# Minibinder mutations against a Monoglobus pectinilyticus DUF6794 protein

The surface covered by the starting binder was largely helical, with aromatic and aliphatic side chains interspersed among charged ones. It belonged to the target, a DUF6794 domain-containing protein from Monoglobus pectinilyticus.

Target sequence: MNLYSEIENIFPTLESLFSEKDLLKFKNTRIIDLYRYHFGLGTWIRNNLIYPKDSVLCDLFIENGIEQPDDMSSFIIKLFHYYVWNKI

Starting minibinder, 94 residues: MKESKEEDEEDKKEALYFYQRNQKIQELILDYLKYQLEKYKNKKGKKKKKEKEKAEMTIELLKYLIKQASEDGNKKMEKALKDLLKEYEEFVKQ

Backbone model:
Amino acid sequence: MNLYSEIENIFPTLESLFSEKDLLKFKNTRIIDLYRYHFGLGTWIRNNLIYPKDSVLCDLFIENGIEQPDDMSSFIIKLFHYYVWNKI
Amino acid sequence: MKESKEEDEEDKKEALYFYQRNQKIQELILDYLKYQLEKYKNKKGKKKKKEKEKAEMTIELLKYLIKQASEDGNKKMEKALKDLLKEYEEFVKQ
Repeated sequence: MNLYSEIENIFPTLESLFSEKDLLKFKNTRIIDLYRYHFGLGTWIRNNLIYPKDSVLCDLFIENGIEQPDDMSSFIIKLFHYYVWNKI
Repeated sequence: MKESKEEDEEDKKEALYFYQRNQKIQELILDYLKYQLEKYKNKKGKKKKKEKEKAEMTIELLKYLIKQASEDGNKKMEKALKDLLKEYEEFVKQ
């Protein structure tokens, strides 16, 4: 099991949470300002992907030395931002 | 006319908390970008047009991250990012 490939597998789901307008706003958010998504997108990520019992993604994060759910969702948001930004 | 509203102090404290823990996240982001480059290099086929286009966009992210590491005084991360930037640039030029 690879942490990065598991995160990449959730990007279509995360994308589906946004309207076209909101996704464009997210794409244009500077990296320094991504913390502002902690309570919206970040809360969704934690509640749906991290906190559920026996979460494979949570286990993979712990195996990679990330034990705090806030850091897990922060990393996912940054990689998702890279995905949206780098989409051709 | 009233002054602009100040930022929420609790949001500001949380932002500082996330940035103070950011070094580990930066290390994982660096590792992720290395992982991506290896995937691009290992893609079957010779042309790799899509991979090179993605790598060109990643070069811009790397330049931003290098600037951040420099401003933070993180010389070790700055060097690691510059080394990876060179690898990305070489891949695009092939």

The binder's first helix lay against target Ile32, Tyr35 and His38. Its second crossed target Ile66, Phe75 and Tyr82 and made polar contacts with target Tyr4 and Glu8. Its third met target Ile31, Tyr82, Trp85 and Asn86.

All structures and binding effects here were predicted by computation, and none was measured. Each trial mutated the parent sequence, meaning the best binder so far, and was compared with it.

## Trial 1: lysine 39 to glutamate

Binder Lys39, in the second helix, formed a salt bridge with target Glu8. The predicted effect of glutamate on binding was detrimental. The variant could not be placed reliably on the target, but the reversed charge probably turned attraction into repulsion.

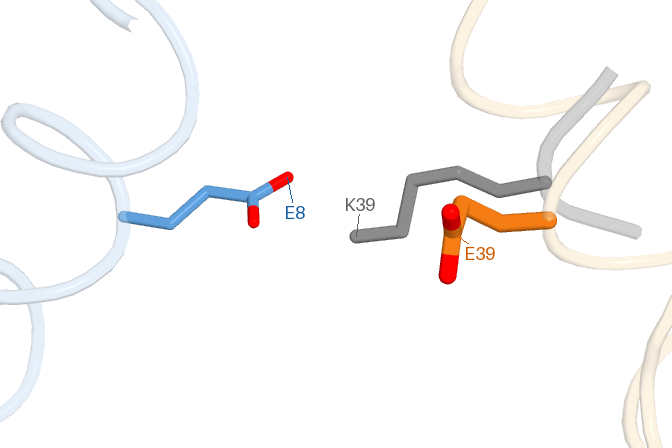
Lysine 39 to glutamate beside target Glu8, with the old side chain gray, the new one orange and target residues blue. Only one of the repeated predictions is pictured each time, with dashes for its possible hydrogen bonds; the discussion ignores those that don't recur across predictions.

## Trial 2: isoleucine 25 to aspartate, glutamate 60 to leucine

Binder Ile25, in the second helix, rested against target Asp71, Phe75 and Lys78, while binder Glu60, in the third, touched target Trp85. With both mutations, predicted binding dropped, and no dependable structure emerged. An acid near target Asp71 and Phe75 may have been costly, though neither mutation was tested alone.

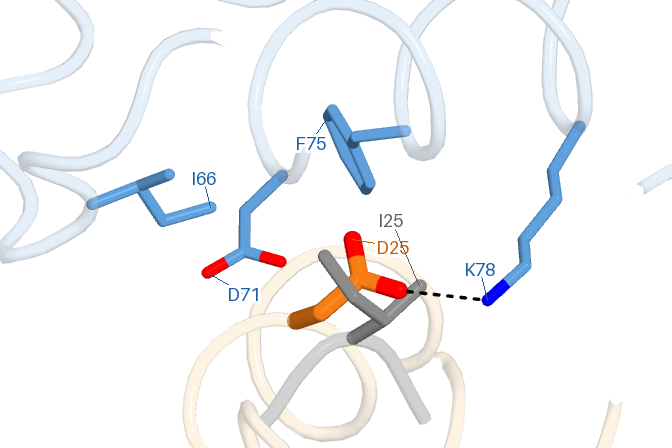
Isoleucine 25 to aspartate, with target Ile66, Asp71, Phe75 and Lys78.

## Trial 3: tyrosine 19 to isoleucine, leucine 61 to lysine

The binder's first-helix Tyr19 touched target Ile32, and its third-helix Leu61 lay against target Tyr82 and Trp85. The predicted outcome was a loss of affinity, with the binding geometry unresolved. Lysine may have suited those rings less well than nonpolar leucine, or the missing tyrosine may have mattered.

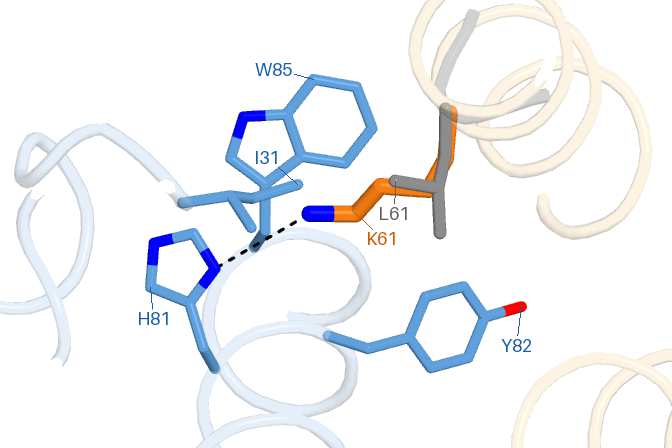
Leucine 61 to lysine, with target Ile31, His81, Tyr82 and Trp85.

## Trial 4: glutamate 14 to arginine, arginine 21 to histidine, asparagine 22 to isoleucine

Binder Glu14, in the first helix, had no lasting target contact. In the following loop, Arg21 formed a salt bridge with target Asp71, and binder Asn22 grazed target Lys78. The combined effect on modelled binding was unfavorable, and the placement was uncertain. Losing the salt bridge was one possible cause.

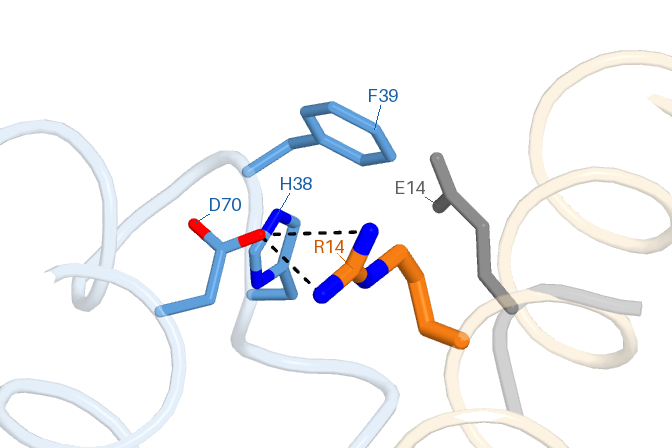
Glutamate 14 to arginine, with target His38, Phe39 and Asp70.

## Trial 5: tyrosine 32 to arginine, methionine 57 to leucine, tyrosine 64 to valine

Binder Tyr32, in the second helix, sat among target Tyr4, Glu8, Leu79 and Tyr82, hydrogen bonding to the glutamate. The binder's third-helix Met57 and Tyr64 touched target Asn86 and Ile31, respectively. Predicted binding fell sharply, leaving no trustworthy complex. Removing the well-surrounded ring at position 32 was a plausible cause, although all three mutations could have contributed.

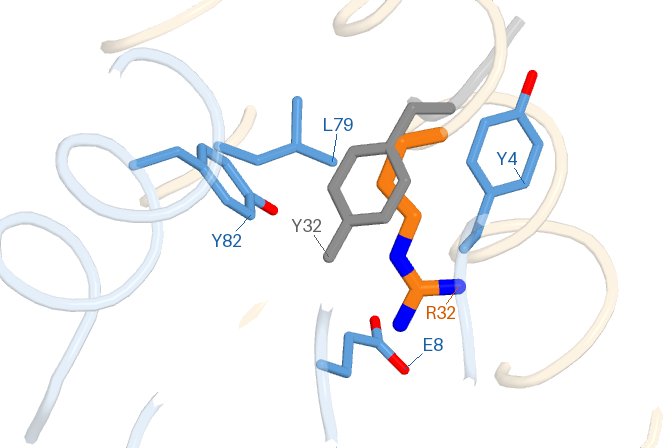
Tyrosine 32 to arginine, overlaid on the parent's pose, with target Tyr4, Glu8, Leu79 and Tyr82.

## Trial 6: aspartate 31 to glycine

Binder Asp31, in the second helix, touched and hydrogen bonded to target Tyr4. The prediction for glycine was a large gain of affinity, and the mutation was carried forward.

Glycine only brushed target Tyr4, but that residue gained hydrogen bonds to the backbone of binder Leu28 and Tyr32. Binder Tyr35 also gained one to target Glu8. Removing the side chain probably let the target's tyrosine settle closer to the helix, outweighing glycine's usual cost to helix stability.

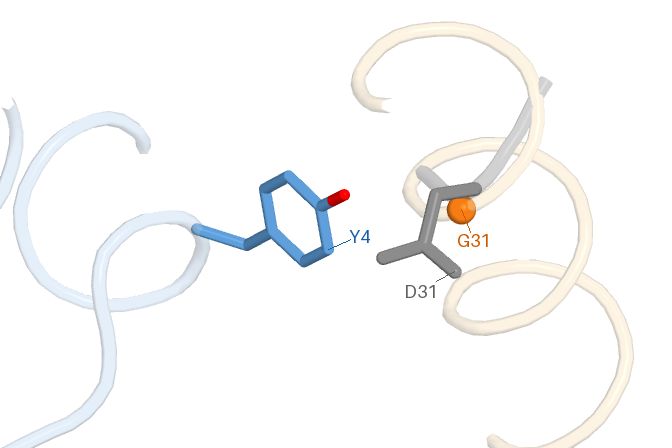
Aspartate 31 to glycine, with target Tyr4.

## Trial 7: isoleucine 25 to valine, lysine 54 to glutamine

Binder Ile25 now contacted target Ile66, Asp71 and Phe75. Binder Lys54, in the third helix, touched target Asn86 and Ile88, its backbone hydrogen bonding to the former. The computed effect on binding was strongly detrimental.

The binder shifted, valine lost target Ile66, and glutamine kept only its packing against target Asn86. Binder Tyr40 also lost its hydrogen bond to that asparagine. Loosening two separate sites may have unseated the helices.

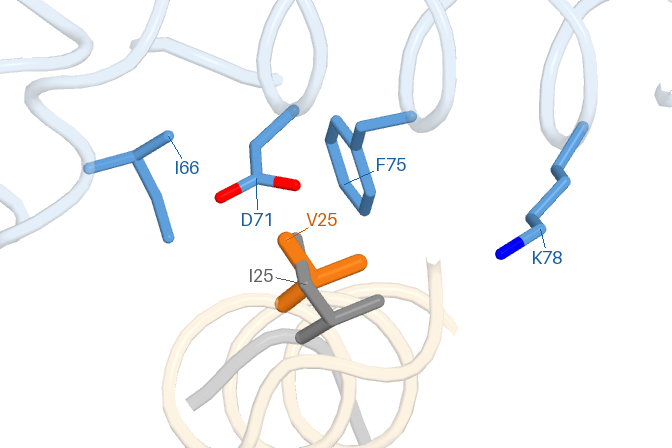
Isoleucine 25 to valine, with target Ile66, Asp71, Phe75 and Lys78.

## Trial 8: lysine 50 to leucine

Binder Lys50, in the third helix, made glancing contact with target Ile88. With leucine there, predicted binding dropped. Leucine packed against that isoleucine, but the backbone hydrogen bond from binder Lys54 to target Asn86 disappeared. The added nonpolar contact apparently did not repay that loss.

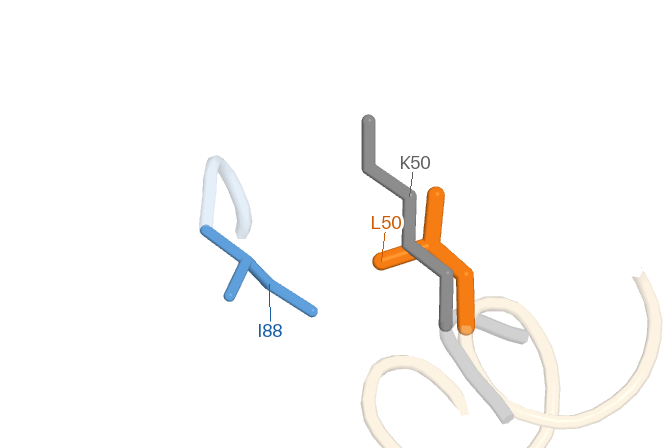
Lysine 50 to leucine, with target Ile88.

## Trial 9: glutamate 27 to glutamine, leucine 28 to histidine

In the binder's second helix, Glu27 had no stable target partner, while Leu28 covered target Ile66 and Phe75 and made a backbone hydrogen bond to target Tyr4. A loss of affinity was predicted.

Histidine kept the packing but lost the hydrogen bond, while binder Glu14 and Phe18 gained contacts around target Tyr35. A polar ring may have suited the nonpolar patch poorly, though its effect was not isolated.

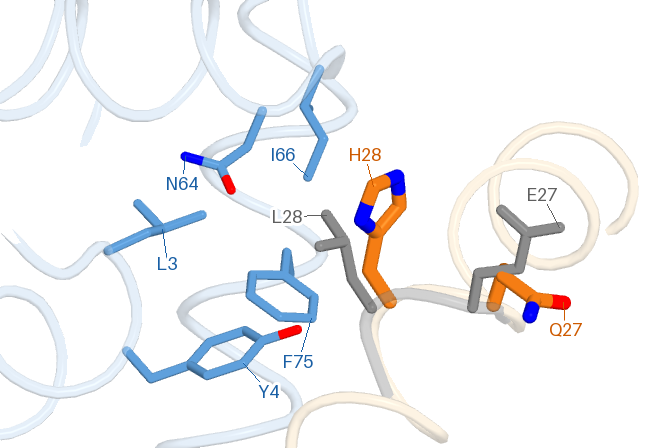
Leucine 28 to histidine and glutamate 27 to glutamine, with target Tyr4, Ile66 and Phe75.

## Trial 10: leucine 28 to phenylalanine, lysine 50 to asparagine

Binder Leu28 lay on target Ile66 and Phe75, and binder Lys50 skimmed target Ile88. The pair's predicted effect on binding was severely detrimental, and no reliable arrangement was found. Phenylalanine might have crowded the patch, but asparagine, a poor helix former, could have shared the blame.

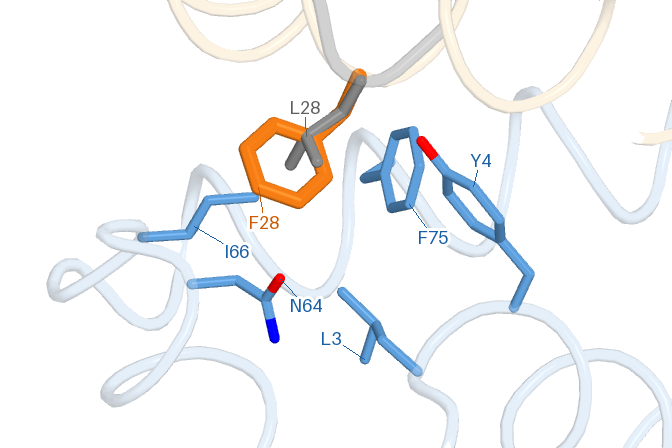
Leucine 28 to phenylalanine, with target Tyr4, Ile66 and Phe75.

## Trial 11: glutamate 3 to leucine, serine 4 to glutamate, lysine 5 to glycine

These residues of the binder's N-terminal loop made no persistent contact with the target. With all three mutated, predicted binding rose, and the variant became the parent sequence.

Binder Leu3 nestled against target Phe18, Tyr37 and Leu41, and binder Glu4 formed a salt bridge with target Lys25. Backbone-to-backbone hydrogen bonds joined binder Leu3 to target Leu41 and binder Gly5 to target Arg36. Binder Met1 also reached target Leu17 and Trp44, and binder Asp11 met target Phe39. Together, the mutations seemed to turn a free tail into an additional anchor.

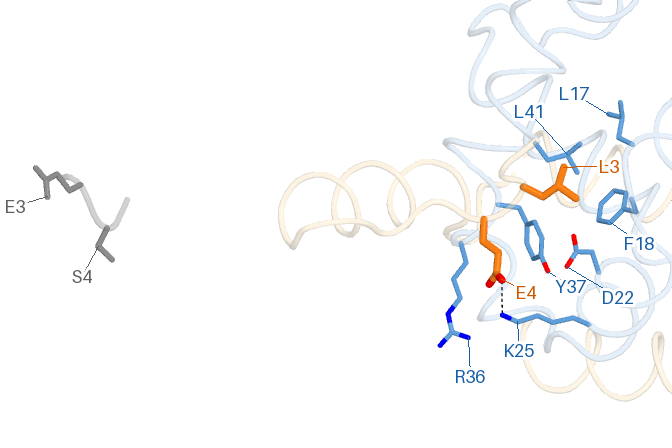
Glutamate 3 to leucine and serine 4 to glutamate, with the old binder overlaid on the new pose beside target Phe18, Lys25, Tyr37 and Leu41.

## Trial 12: tyrosine 35 to lysine

Binder Tyr35, in the second helix, leaned on target Tyr4 and Glu8 and hydrogen bonded to the latter. The predicted outcome was a large loss of affinity.

Despite its complementary charge, lysine missed target Glu8 and touched only target Tyr4. Binder Lys39 lost its salt bridge and binder Lys50 its contact with target Ile88, although hydrogen bonds appeared at target Asp71 and Lys78. The rigid ring had probably helped organize the contacts around target Glu8.

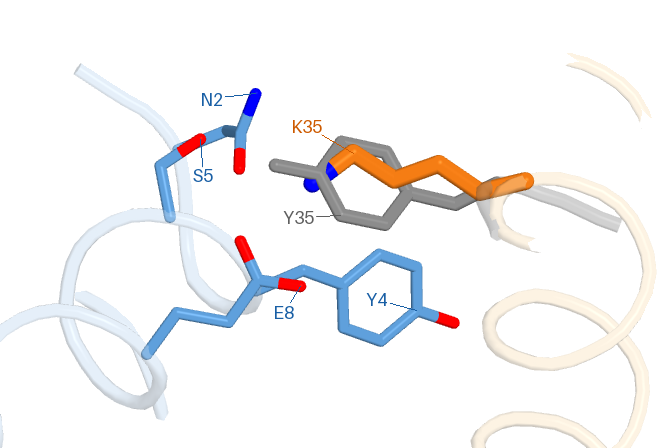
Tyrosine 35 to lysine, with target Asn2, Tyr4, Ser5 and Glu8.

## Trial 13: methionine 57 to arginine

Binder Met57 lay along target Trp85 and Asn86. The modelled effect of arginine on binding was roughly neutral, and the parent sequence was retained. Arginine kept both contacts and added hydrogen bonds to target Asn86 and the backbone of target Trp85. Those bonds may merely have replaced ones made with water.

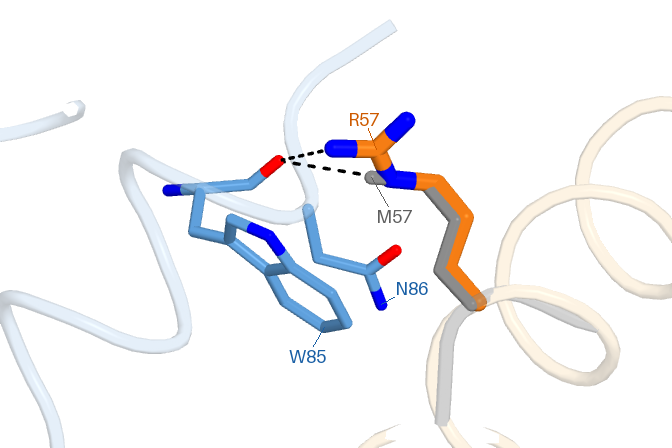
Methionine 57 to arginine, with target Trp85 and Asn86.

## Trial 14: asparagine 22 to serine, methionine 57 to arginine

Binder Asn22 lightly touched target Asp71, and binder Met57 contacted target Trp85 and Asn86. Given both mutations, predicted binding declined. Arginine made the same contacts as in the previous trial, while serine held none. Since arginine alone was about neutral, serine was the likelier cause, though so faint a lost contact explained little.

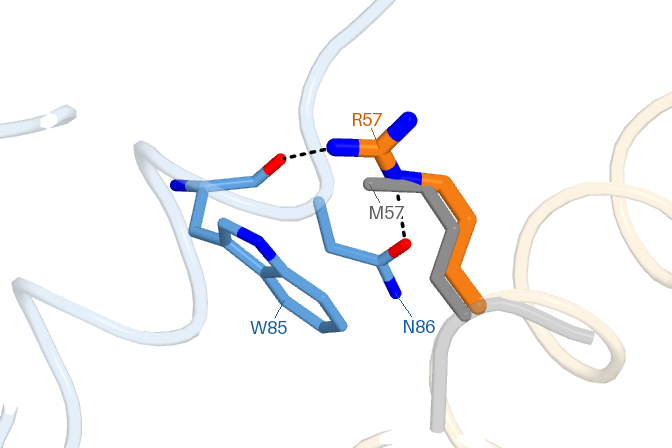
Methionine 57 to arginine in the double mutant, with target Trp85 and Asn86.

## Trial 15: glutamate 7 to aspartate, leucine 28 to glutamate

Binder Glu7, in the N-terminal loop, had no regular target contact, whereas binder Leu28 covered target Ile66 and Phe75. A large loss of affinity was predicted.

Aspartate remained unengaged, and glutamate stayed on the patch, adding a hydrogen bond to target Tyr4. Binder Arg21 gained a salt bridge to target Asp71, but binder Phe18, Tyr19 and Lys24 lost contacts. Holding a charge against nonpolar side chains was the most plausible penalty.

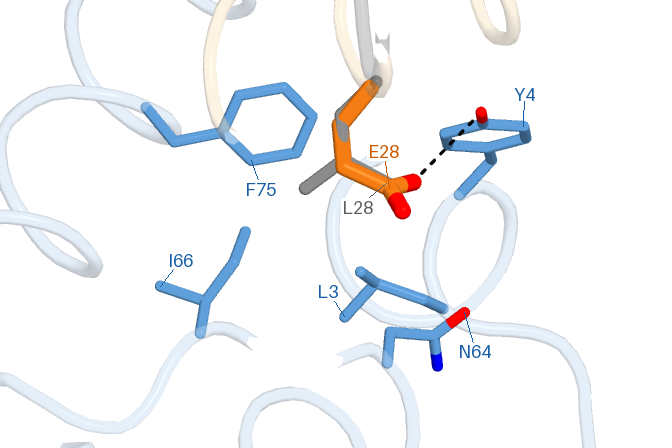
Leucine 28 to glutamate, with target Tyr4, Ile66 and Phe75.

## Trial 16: aspartate 11 to tryptophan, lysine 24 to tyrosine, leucine 28 to tyrosine

Binder Asp11, in the first helix, touched target Phe39. Binder Lys24 hydrogen bonded to the backbone of target Gly65 and, like binder Leu28, contacted target Ile66. The computed effect on binding was strongly unfavorable, with no credible placement. Three bulkier side chains may have overfilled the interface.

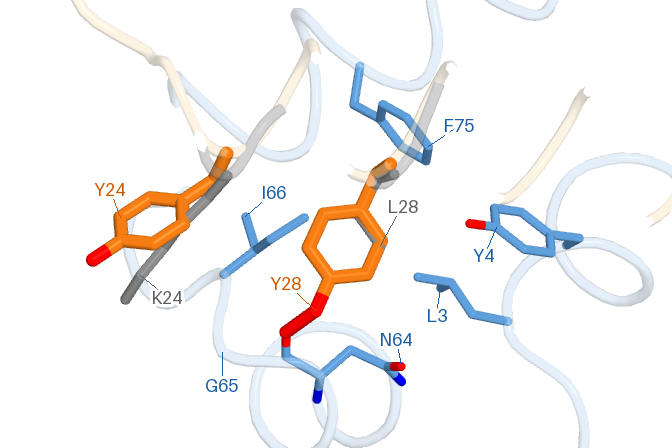
Leucine 28 to tyrosine and lysine 24 to tyrosine, with target Tyr4, Gly65, Ile66 and Phe75.

## Trial 17: tyrosine 19 to phenylalanine, lysine 44 to glycine

Binder Tyr19 by now sat among target Leu34, Tyr35, His38, Ser74 and Ile77, while binder Lys44, in a loop, had no consistent target contact. With both mutations, predicted binding rose, and both were kept.

Phenylalanine preserved those contacts and added packing and a backbone hydrogen bond with target Lys78, while glycine stayed unengaged. The pocket may have preferred a ring without a hydroxyl, though a more flexible loop could also have helped.

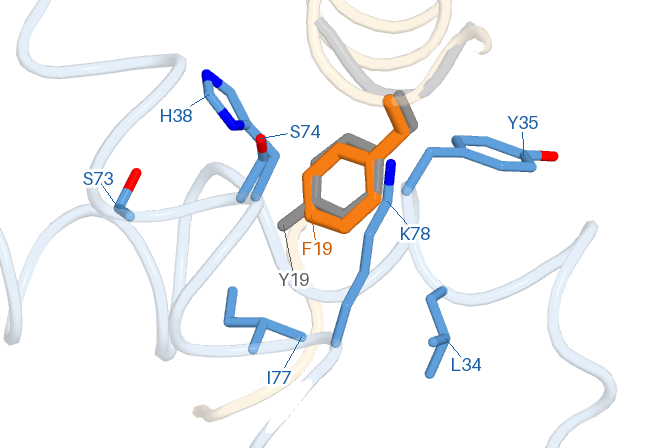
Tyrosine 19 to phenylalanine, with target Leu34, Tyr35, His38, Ser74, Ile77 and Lys78.

## The resulting design and the target's preferences

The best design carried the mutations of trials 6, 11 and 17 and was predicted to bind far better than the starting one.

Final sequence: MKLEGEEDEEDKKEALYFFQRNQKIQELILGYLKYQLEKYKNKGGKKKKKEKEKAEMTIELLKYLIKQASEDGNKKMEKALKDLLKEYEEFVKQ

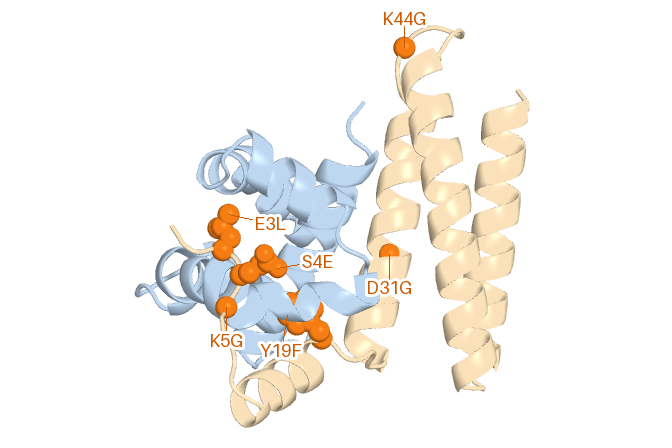
The final complex, with the target pale blue, the binder pale orange and side chains that differ from the start as orange spheres.

The predictions favored a second helix with aliphatic Ile25 and Leu28 over target Ile66 and Phe75. Around target Tyr4 and Glu8, they favored glycine at binder position 31, tyrosines at 32 and 35, and a positive charge at 39. Binder Leu61 covered target Tyr82 and Trp85, while binder position 57 accepted methionine or arginine. The preferred design also placed Phe19 in the pocket beside target His38 and anchored its tail with Leu3, Glu4 and Gly5, the three tested only together.

The predictions argued against glutamate at binder position 39, lysine at 35, and leucine at 50, which cost a hydrogen bond to target Asn86. Less directly, because those mutations came in combinations, they discouraged rings or an acid at binder position 28, charges at 25, 32 and 61, and serine at 22.